Client: How does a small helical binder grip a site where charged side chains sit right beside nonpolar ones? My target is an HTH marR-type domain-containing protein from Propionibacteriaceae, and my binder is an 83-residue minibinder.

Target sequence: MTEDSTVWLDNHWLDDHQQRVWRLWLEVSTTLPAILNRQLSRDSQLSVQDFEVLVRLSETDGGEMRVVALAERMRWERSRLSHHLTRMEKRGLIERRVCCSDGRGAIIHLTNPGMAALRQAAPGHAALVRRIVFGGLNRGHLDELEAFLSRIRQSLAKEDNANPADLS

Starting binder: NEGEEPSEVELELLEYLLDMIREFAEYAEEMDLEEKEEDVKIIIRYIRQMIEEVKNEKLKEFLRALKKILEEYLEELRRRRRQ

The predicted pose of the binder on its target:
Amino acid sequence: MTEDSTVWLDNHWLDDHQQRVWRLWLEVSTTLPAILNRQLSRDSQLSVQDFEVLVRLSETDGGEMRVVALAERMRWERSRLSHHLTRMEKRGLIERRVCCSDGRGAIIHLTNPGMAALRQAAPGHAALVRRIVFGGLNRGHLDELEAFLSRIRQSLAKEDNANPADLS
Amino acid sequence: NEGEEPSEVELELLEYLLDMIREFAEYAEEMDLEEKEEDVKIIIRYIRQMIEEVKNEKLKEFLRALKKILEEYLEELRRRRRQ
Repeated sequence: MTEDSTVWLDNHWLDDHQQRVWRLWLEVSTTLPAILNRQLSRDSQLSVQDFEVLVRLSETDGGEMRVVALAERMRWERSRLSHHLTRMEKRGLIERRVCCSDGRGAIIHLTNPGMAALRQAAPGHAALVRRIVFGGLNRGHLDELEAFLSRIRQSLAKEDNANPADLS
Repeated sequence: NEGEEPSEVELELLEYLLDMIREFAEYAEEMDLEEKEEDVKIIIRYIRQMIEEVKNEKLKEFLRALKKILEEYLEELRRRRRQ
């Protein structure tokens, strides 16, 4: 391998700055969920996944959502979601219902204990996110972050449409 | 509706029920008797709701038979816990 070959390879890889940013991205995307999950588990009886289910239900009219719709929103396989919902139902956080007459099928209903658990956990969780992710950011930082994340999200959606969730 | 074939929503409900039972069976050997009882009660409750909501009579009959099997299993779990 000559010096020219090495330079050619360098031109096709991430540059030094891109590589630093990429490594930071990977570190943050691994570390942040772990920290959030530990805080939720310590300060409440909820996992991050429990919390996300409860939040999505709370944002619907009547605190109800089709199981199929929840699985799509969370990007979970139905069997994995079924297992998780059984654990939540045993704890009284949600209730699965059957609505055959209007064609909705299997429905997840947010219980009063589930709403109470969400209300108890939400302030501390939000405070942690605010401190870790948004602490020290001004409006200009937030605008740039939003633009960056929006562009990445759009690129991910294009890739997802080109290669649907089909295992290969 | 009263036909010989379940509707699409009725088949979706059945498919989800089978998912619940399969997940229970996969984890059952790792559960103690109390855990098994709690999971089985949730499955029975779901079946009970299906029986109330489903119109297809052959499916209802299947659900009643399945519910009876699970109720007998539940009583066995309760008996073993009392031992």

Consultant: It has to answer both chemistries at close range. The target presents arginines and a lysine, including R78, R96 and K90, near a patch of strand and loop formed by V98, C100, G105 and A106. The binder meets them with its first two helices. All the structures and binding changes I describe are computed, and none is measured. Substitutions are always in the binder, and any residue I number 66 or higher is the target's.

Client: Take D to N at position 19, R to H at position 22 and E to F at position 35. D19 forms a salt bridge with the target's R78, while R22 grazes S79 and E35 grazes K90. True or false: relative to the starting design, this set would favor binding.

Consultant: False; it is predicted to disfavor binding strongly, and no reliable bound arrangement emerges. Neutralizing D19 removes a charge partner for R78, but the three substitutions arrive together, so I can't single one out. The starting design remains the incumbent.

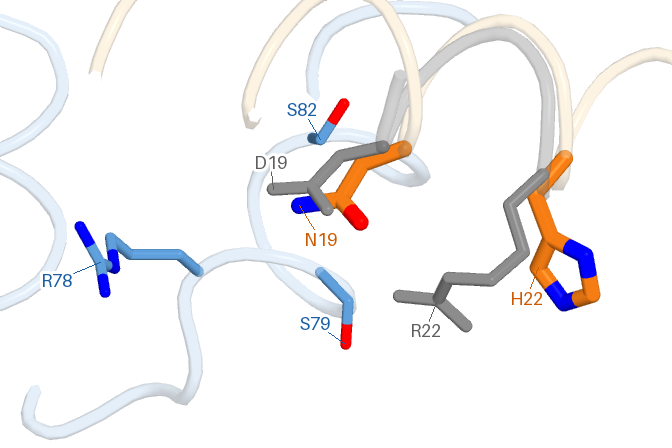
D to N at position 19 and R to H at position 22 near the target's R78, S79 and S82, with old side chains gray, new ones orange and target residues blue. Throughout, dashed lines are the polar contacts of just the one model drawn; the text follows the consensus of the predictions, so the two can differ.

Client: Consider L to E at position 13, Y to W at position 16 and R to L at position 45. L13 lies on the V98 patch, Y16 touches V67, S82 and A106 and hydrogen bonds to R96, and R45 pairs with E89 and E95. Would this variant lose grip?

Consultant: Yes, its predicted grip loosens, and its placement is uncertain. Charge on a nonpolar patch, a larger ring and lost salt bridges are all plausible costs. The incumbent stays.

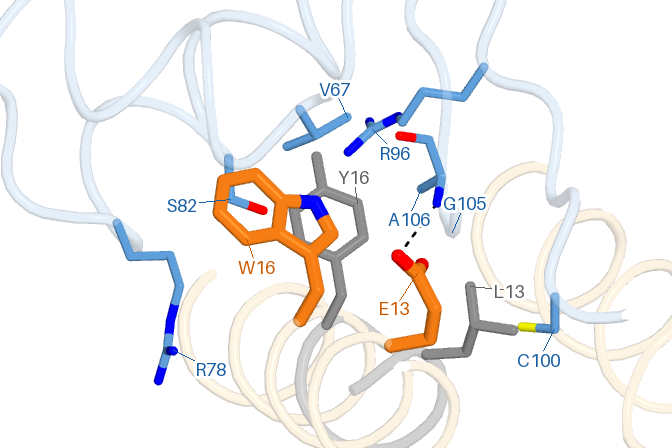
Y to W at position 16 and L to E at position 13, with target residues including V67, R96, C100 and A106.

Client: What about E to M at position 10, D to A at position 19 and D to E at position 39? E10 brushes the target's C100, D19 pairs with R78, and D39 with R87 and K90. Do these reduce affinity?

Consultant: Yes, predicted affinity decreases, so none carries forward. Alanine cannot pair with R78, and a longer acid might sit differently against R87 and K90, but without a dependable structure these are guesses.

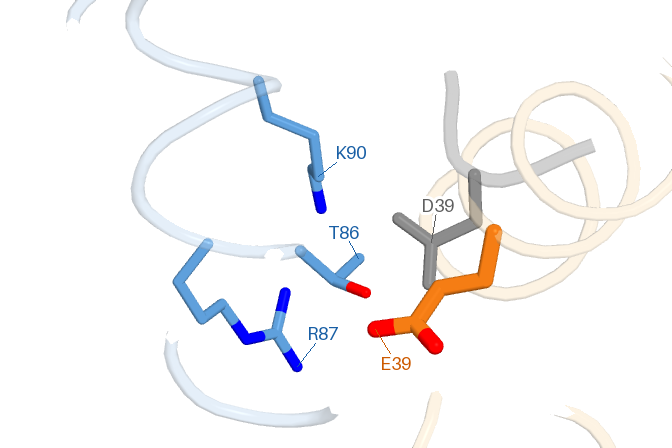
D to E at position 39, beside the target's T86, R87 and K90.

Client: Take E to Q at position 38, D to R at position 39 and Q to N at position 49. Both acids form salt bridges with the target's K90, and Q49 hydrogen bonds to the backbone of R96 and V98. True or false: this design would bind better than the incumbent.

Consultant: False; modelled binding is far weaker, with no settled docking, so the incumbent holds. Two negative charges give way to one positive charge beside a basic surface, and the shorter amide may not reach the strand. Either could contribute.

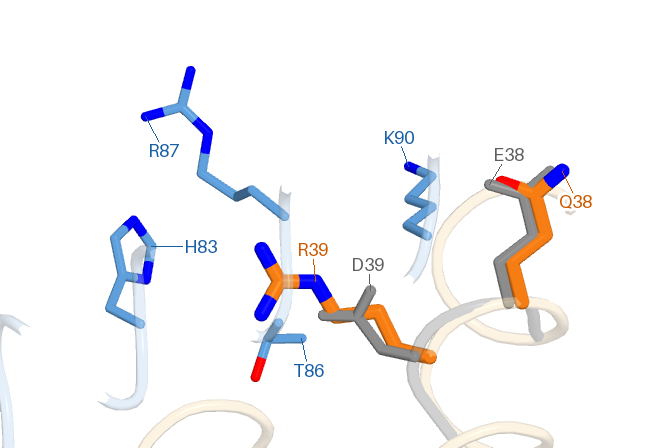
D to R at position 39 and E to Q at position 38, near the target's H83, T86, R87 and K90.

Client: Suppose the only substitution is L to Y at position 13, where leucine rests against the target's V98, C100, G105 and A106. Would the binder lose grip?

Consultant: Yes, its computed grip loosens greatly, and the complex is poorly defined. I infer that a bulky ring with a hydroxyl fits this patch badly. The incumbent keeps leucine.

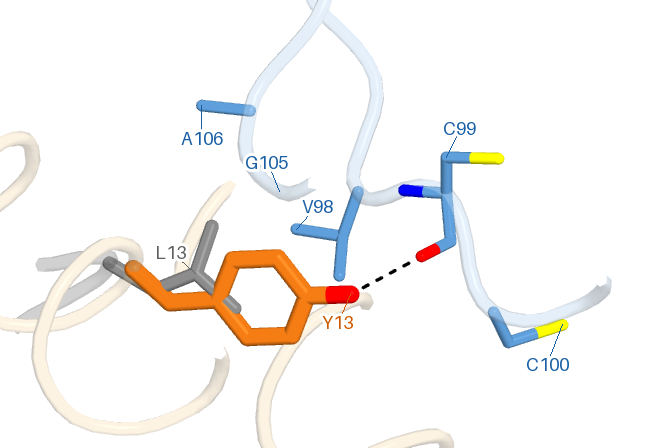
L to Y at position 13, with the target's V98, C99, C100, G105 and A106.

Client: Now E to D at position 15, D to Q at position 19 and E to Y at position 53. E15 and D19 pair with the target's R78, while E53 touches V98 and hydrogen bonds to the backbone of C100. Does this set reduce affinity?

Consultant: Yes, affinity is expected to fall, and the set is dropped. The prediction offers no trustworthy contacts. Both partners of R78 change along with a backbone hydrogen bond, so the cause stays open.

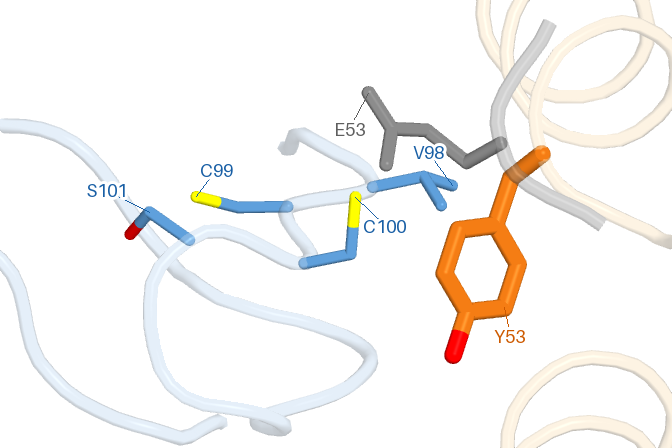
E to Y at position 53, alongside the target's V98, C99, C100 and S101.

Client: True or false: L to Q at position 13, replacing that same leucine on the V98 patch, would favor binding.

Consultant: False; the predicted loss is large, with no convincing bound structure, and the incumbent is unchanged. Glutamine is close to leucine in size, so bulk is probably not the whole story. Covering a polar amide with a mostly nonpolar surface is likely to be costly.

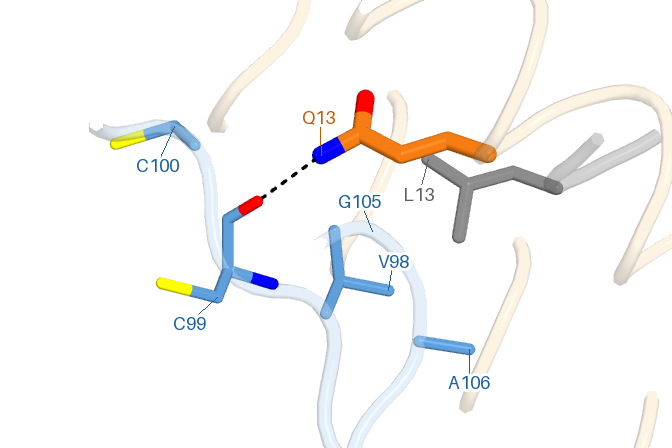
L to Q at position 13, facing the target's V98, C99, C100, G105 and A106.

Client: Take E to W at position 53 alone. The glutamate contacts the target's V98 and the backbone of C100. Would that variant lose grip?

Consultant: Yes, the modelled grip is much looser, and the binder's position is unresolved. Tryptophan cannot accept a backbone hydrogen bond as a carboxylate does, and it may crowd the loop. E53 stays.

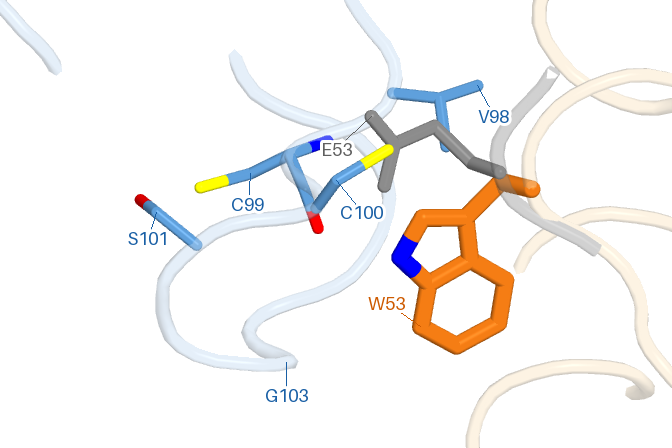
E to W at position 53, near the target's V98, C100, S101 and G103.

Client: Does Y to E at position 16 reduce affinity? That tyrosine lies against the target's V67, S82, R96 and A106, with a hydrogen bond to R96.

Consultant: No, predicted affinity increases greatly, and this design becomes the incumbent. E16 keeps contact with V67 and A106, forms salt bridges with both R78 and R96, and hydrogen bonds to S82. The binder's Y46 also comes to rest against R96. A spot flanked by arginines probably wants a negative charge more than a ring, which may also be why tryptophan brought no evident help.

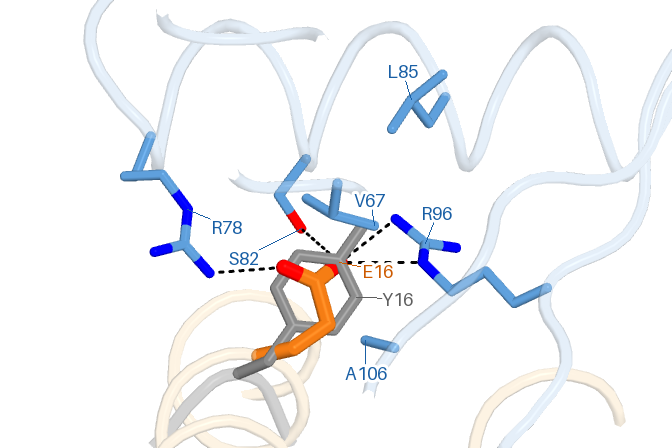
Y to E at position 16, among the target's V67, R78, S82, R96 and A106.

Client: True or false: relative to that incumbent, Y to H at position 27 would favor binding. The tyrosine leans on the target's H83.

Consultant: True; predicted binding improves, and the new incumbent carries H27 along with E16. The histidine touches the same H83. A smaller ring may sit more comfortably, but the contacts don't explain the gain.

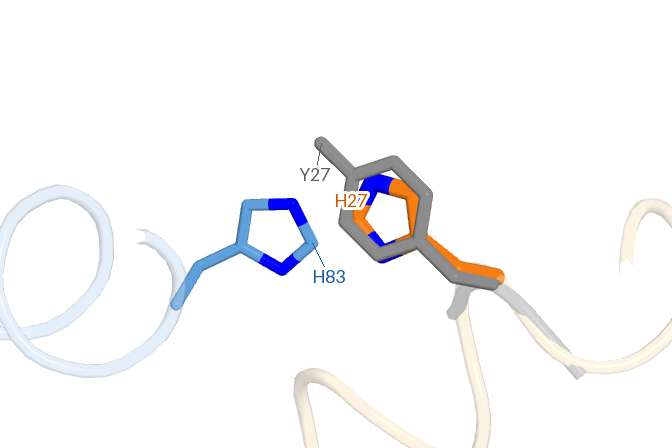
Y to H at position 27, next to the target's H83.

Client: Consider I to F at position 42, where isoleucine sits against the target's E89 and K90. Would this variant lose grip?

Consultant: Yes, its computed grip loosens sharply, so I42 stays. Phenylalanine meets the same residues, and the binder's D19 gains contact with S79, so the contacts alone don't account for the loss. The larger, rigid ring may fit poorly against this target helix.

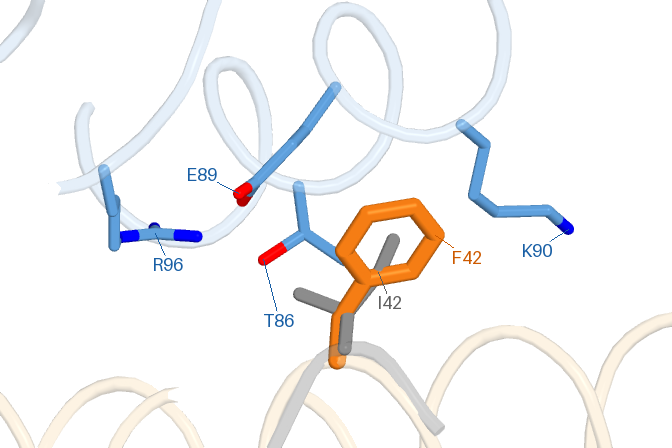
I to F at position 42, with the target's T86, E89, K90 and R96.

Client: Take L to V at position 13, D to I at position 19 and I to A at position 47. L13 covers the V98 patch, D19 in this incumbent only skims R78, S79 and S82, and I47 has no consistent target contact. Do these reduce affinity?

Consultant: No, modelled affinity increases, and all three enter the incumbent. V13 retains the leucine's partners, I19 settles against R78 and S79, and A47 still makes no lasting contact. With E16 now pairing with R78, position 19 may be free to trade charge for nonpolar contact. No one substitution can claim the gain, though.

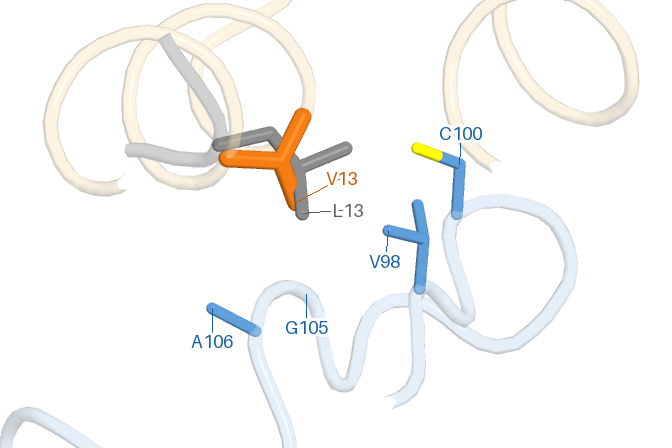
L to V at position 13, against the target's V98, C100, G105 and A106.

Client: True or false: V to A at position 13, trimming the valine that now sits on that patch, would favor binding.

Consultant: False; predicted binding is about the same, and valine stays. Alanine only brushes V98, C100 and A106, but the binder's E10 gains contact with C100, and I19 with S82, which may compensate. Position 13 seems to tolerate shrinking better than bulk or polarity, although those were tried in the starting design.

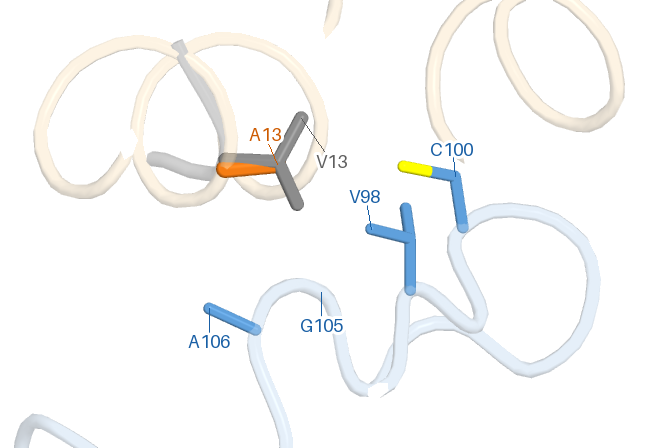
V to A at position 13, with the target's V98, C100, G105 and A106.

Client: With E to Y at position 35, where the glutamate hardly reaches the target's K90, would the binder lose grip?

Consultant: No, its expected grip is essentially unchanged, and the incumbent stands. Y35 lies along R87 and K90 and hydrogen bonds to R87. Such contacts at the edge may only offset the loss of a negative charge near basic residues.

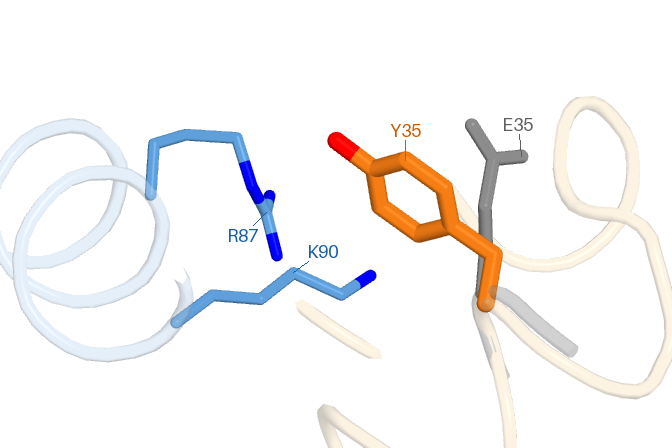
E to Y at position 35, beside the target's R87 and K90.

Client: Does E to V at position 12 reduce affinity? E12 forms a salt bridge with the target's R66 and touches V68.

Consultant: No, predicted affinity holds steady, and E12 is retained. Valine makes no persistent contact with the target, which suggests that the salt bridge adds little, perhaps because water competes for both charges.

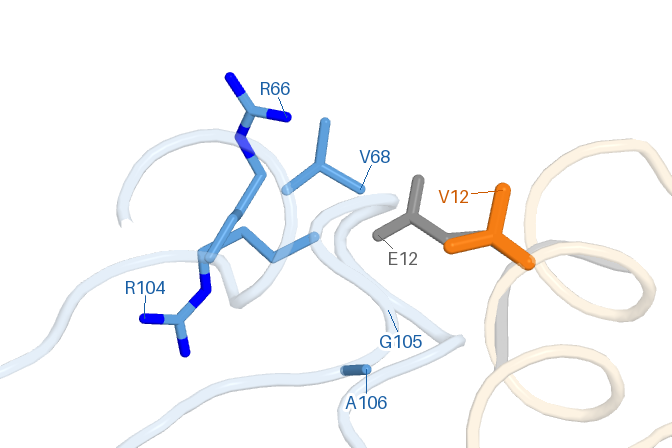
E to V at position 12, near target residues including R66 and V68.

Client: True or false: D to Y at position 39 would favor binding. In the incumbent, D39 pairs with the target's K90.

Consultant: False; computed binding is roughly unaffected, so aspartate stays. Y39 hydrogen bonds to H83 and rests against H83 and T86, apparently an even exchange for the salt bridge. An acid therefore seems optional here.

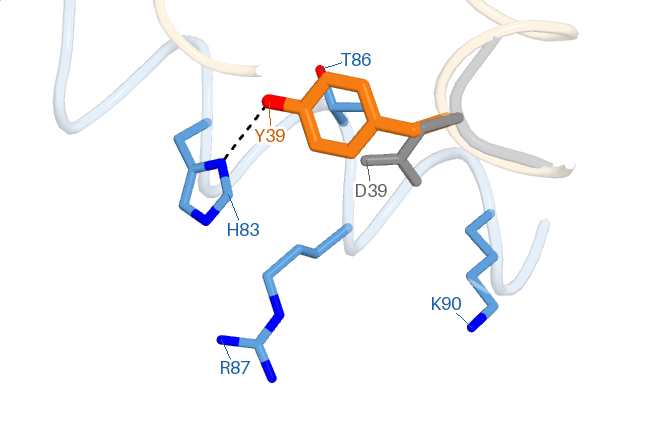
D to Y at position 39, with the target's H83, T86, R87 and K90.

Client: Take E to Q at position 35, E to D at position 38 and I to F at position 42. E35 grazes the target's K90, E38 lies against it, and I42 touches E89 and K90. Would this variant lose grip?

Consultant: Yes, its predicted grip loosens, and the incumbent stays. Each new side chain keeps its predecessor's partners. F42 is the likeliest cause, since it is unfavorable alone in an earlier design, but the other two substitutions are not tested separately.

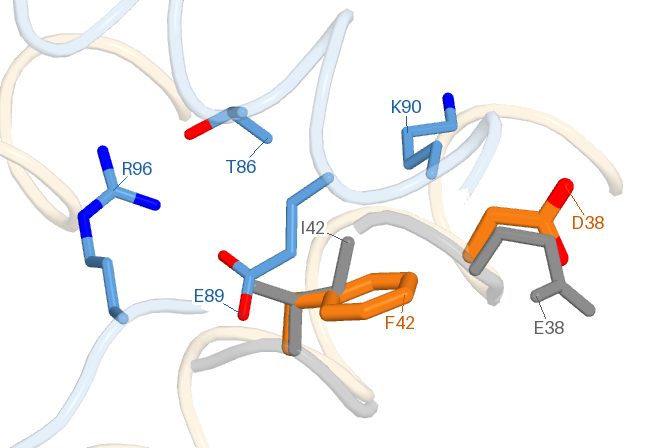
I to F at position 42 and E to D at position 38, near the target's T86, E89, K90 and R96.

Client: Which design comes out best overall?

Consultant: The one carrying L to V at position 13, Y to E at position 16, D to I at position 19, Y to H at position 27 and I to A at position 47. It is predicted to bind far better than the start, with a confidently modelled interface.

Final binder: NEGEEPSEVELEVLEELLIMIREFAEHAEEMDLEEKEEDVKIIIRYARQMIEEVKNEKLKEFLRALKKILEEYLEELRRRRRQ

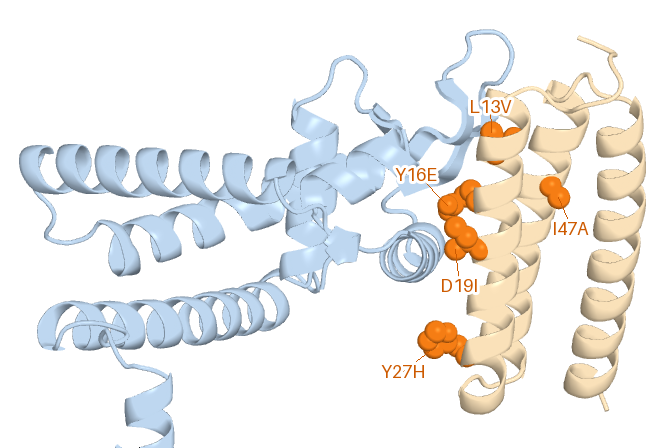
The whole final complex, with the target pale blue, the binder pale orange and the side chains that differ from the start as orange spheres.

Client: So what does this target want from a binder?

Consultant: On the binder's first helix, the predictions most clearly favor glutamate at position 16, between the target's R78 and R96. They favor a compact nonpolar residue at position 13 on the V98 patch, and histidine over tyrosine at position 27 against H83. Isoleucine suits position 19, though its support comes only from a combined substitution.

On the second helix, they favor keeping I42 against the target's E89 and K90, and E53 at the backbone of C100. Y46, Q49 and M50 line the strand around V98, though none is tested alone. Positions 12, 35 and 39 each accept an uncharged replacement without predicted gain. The substitutions to avoid are bulky or polar side chains at position 13 and large aromatic rings at positions 42 and 53.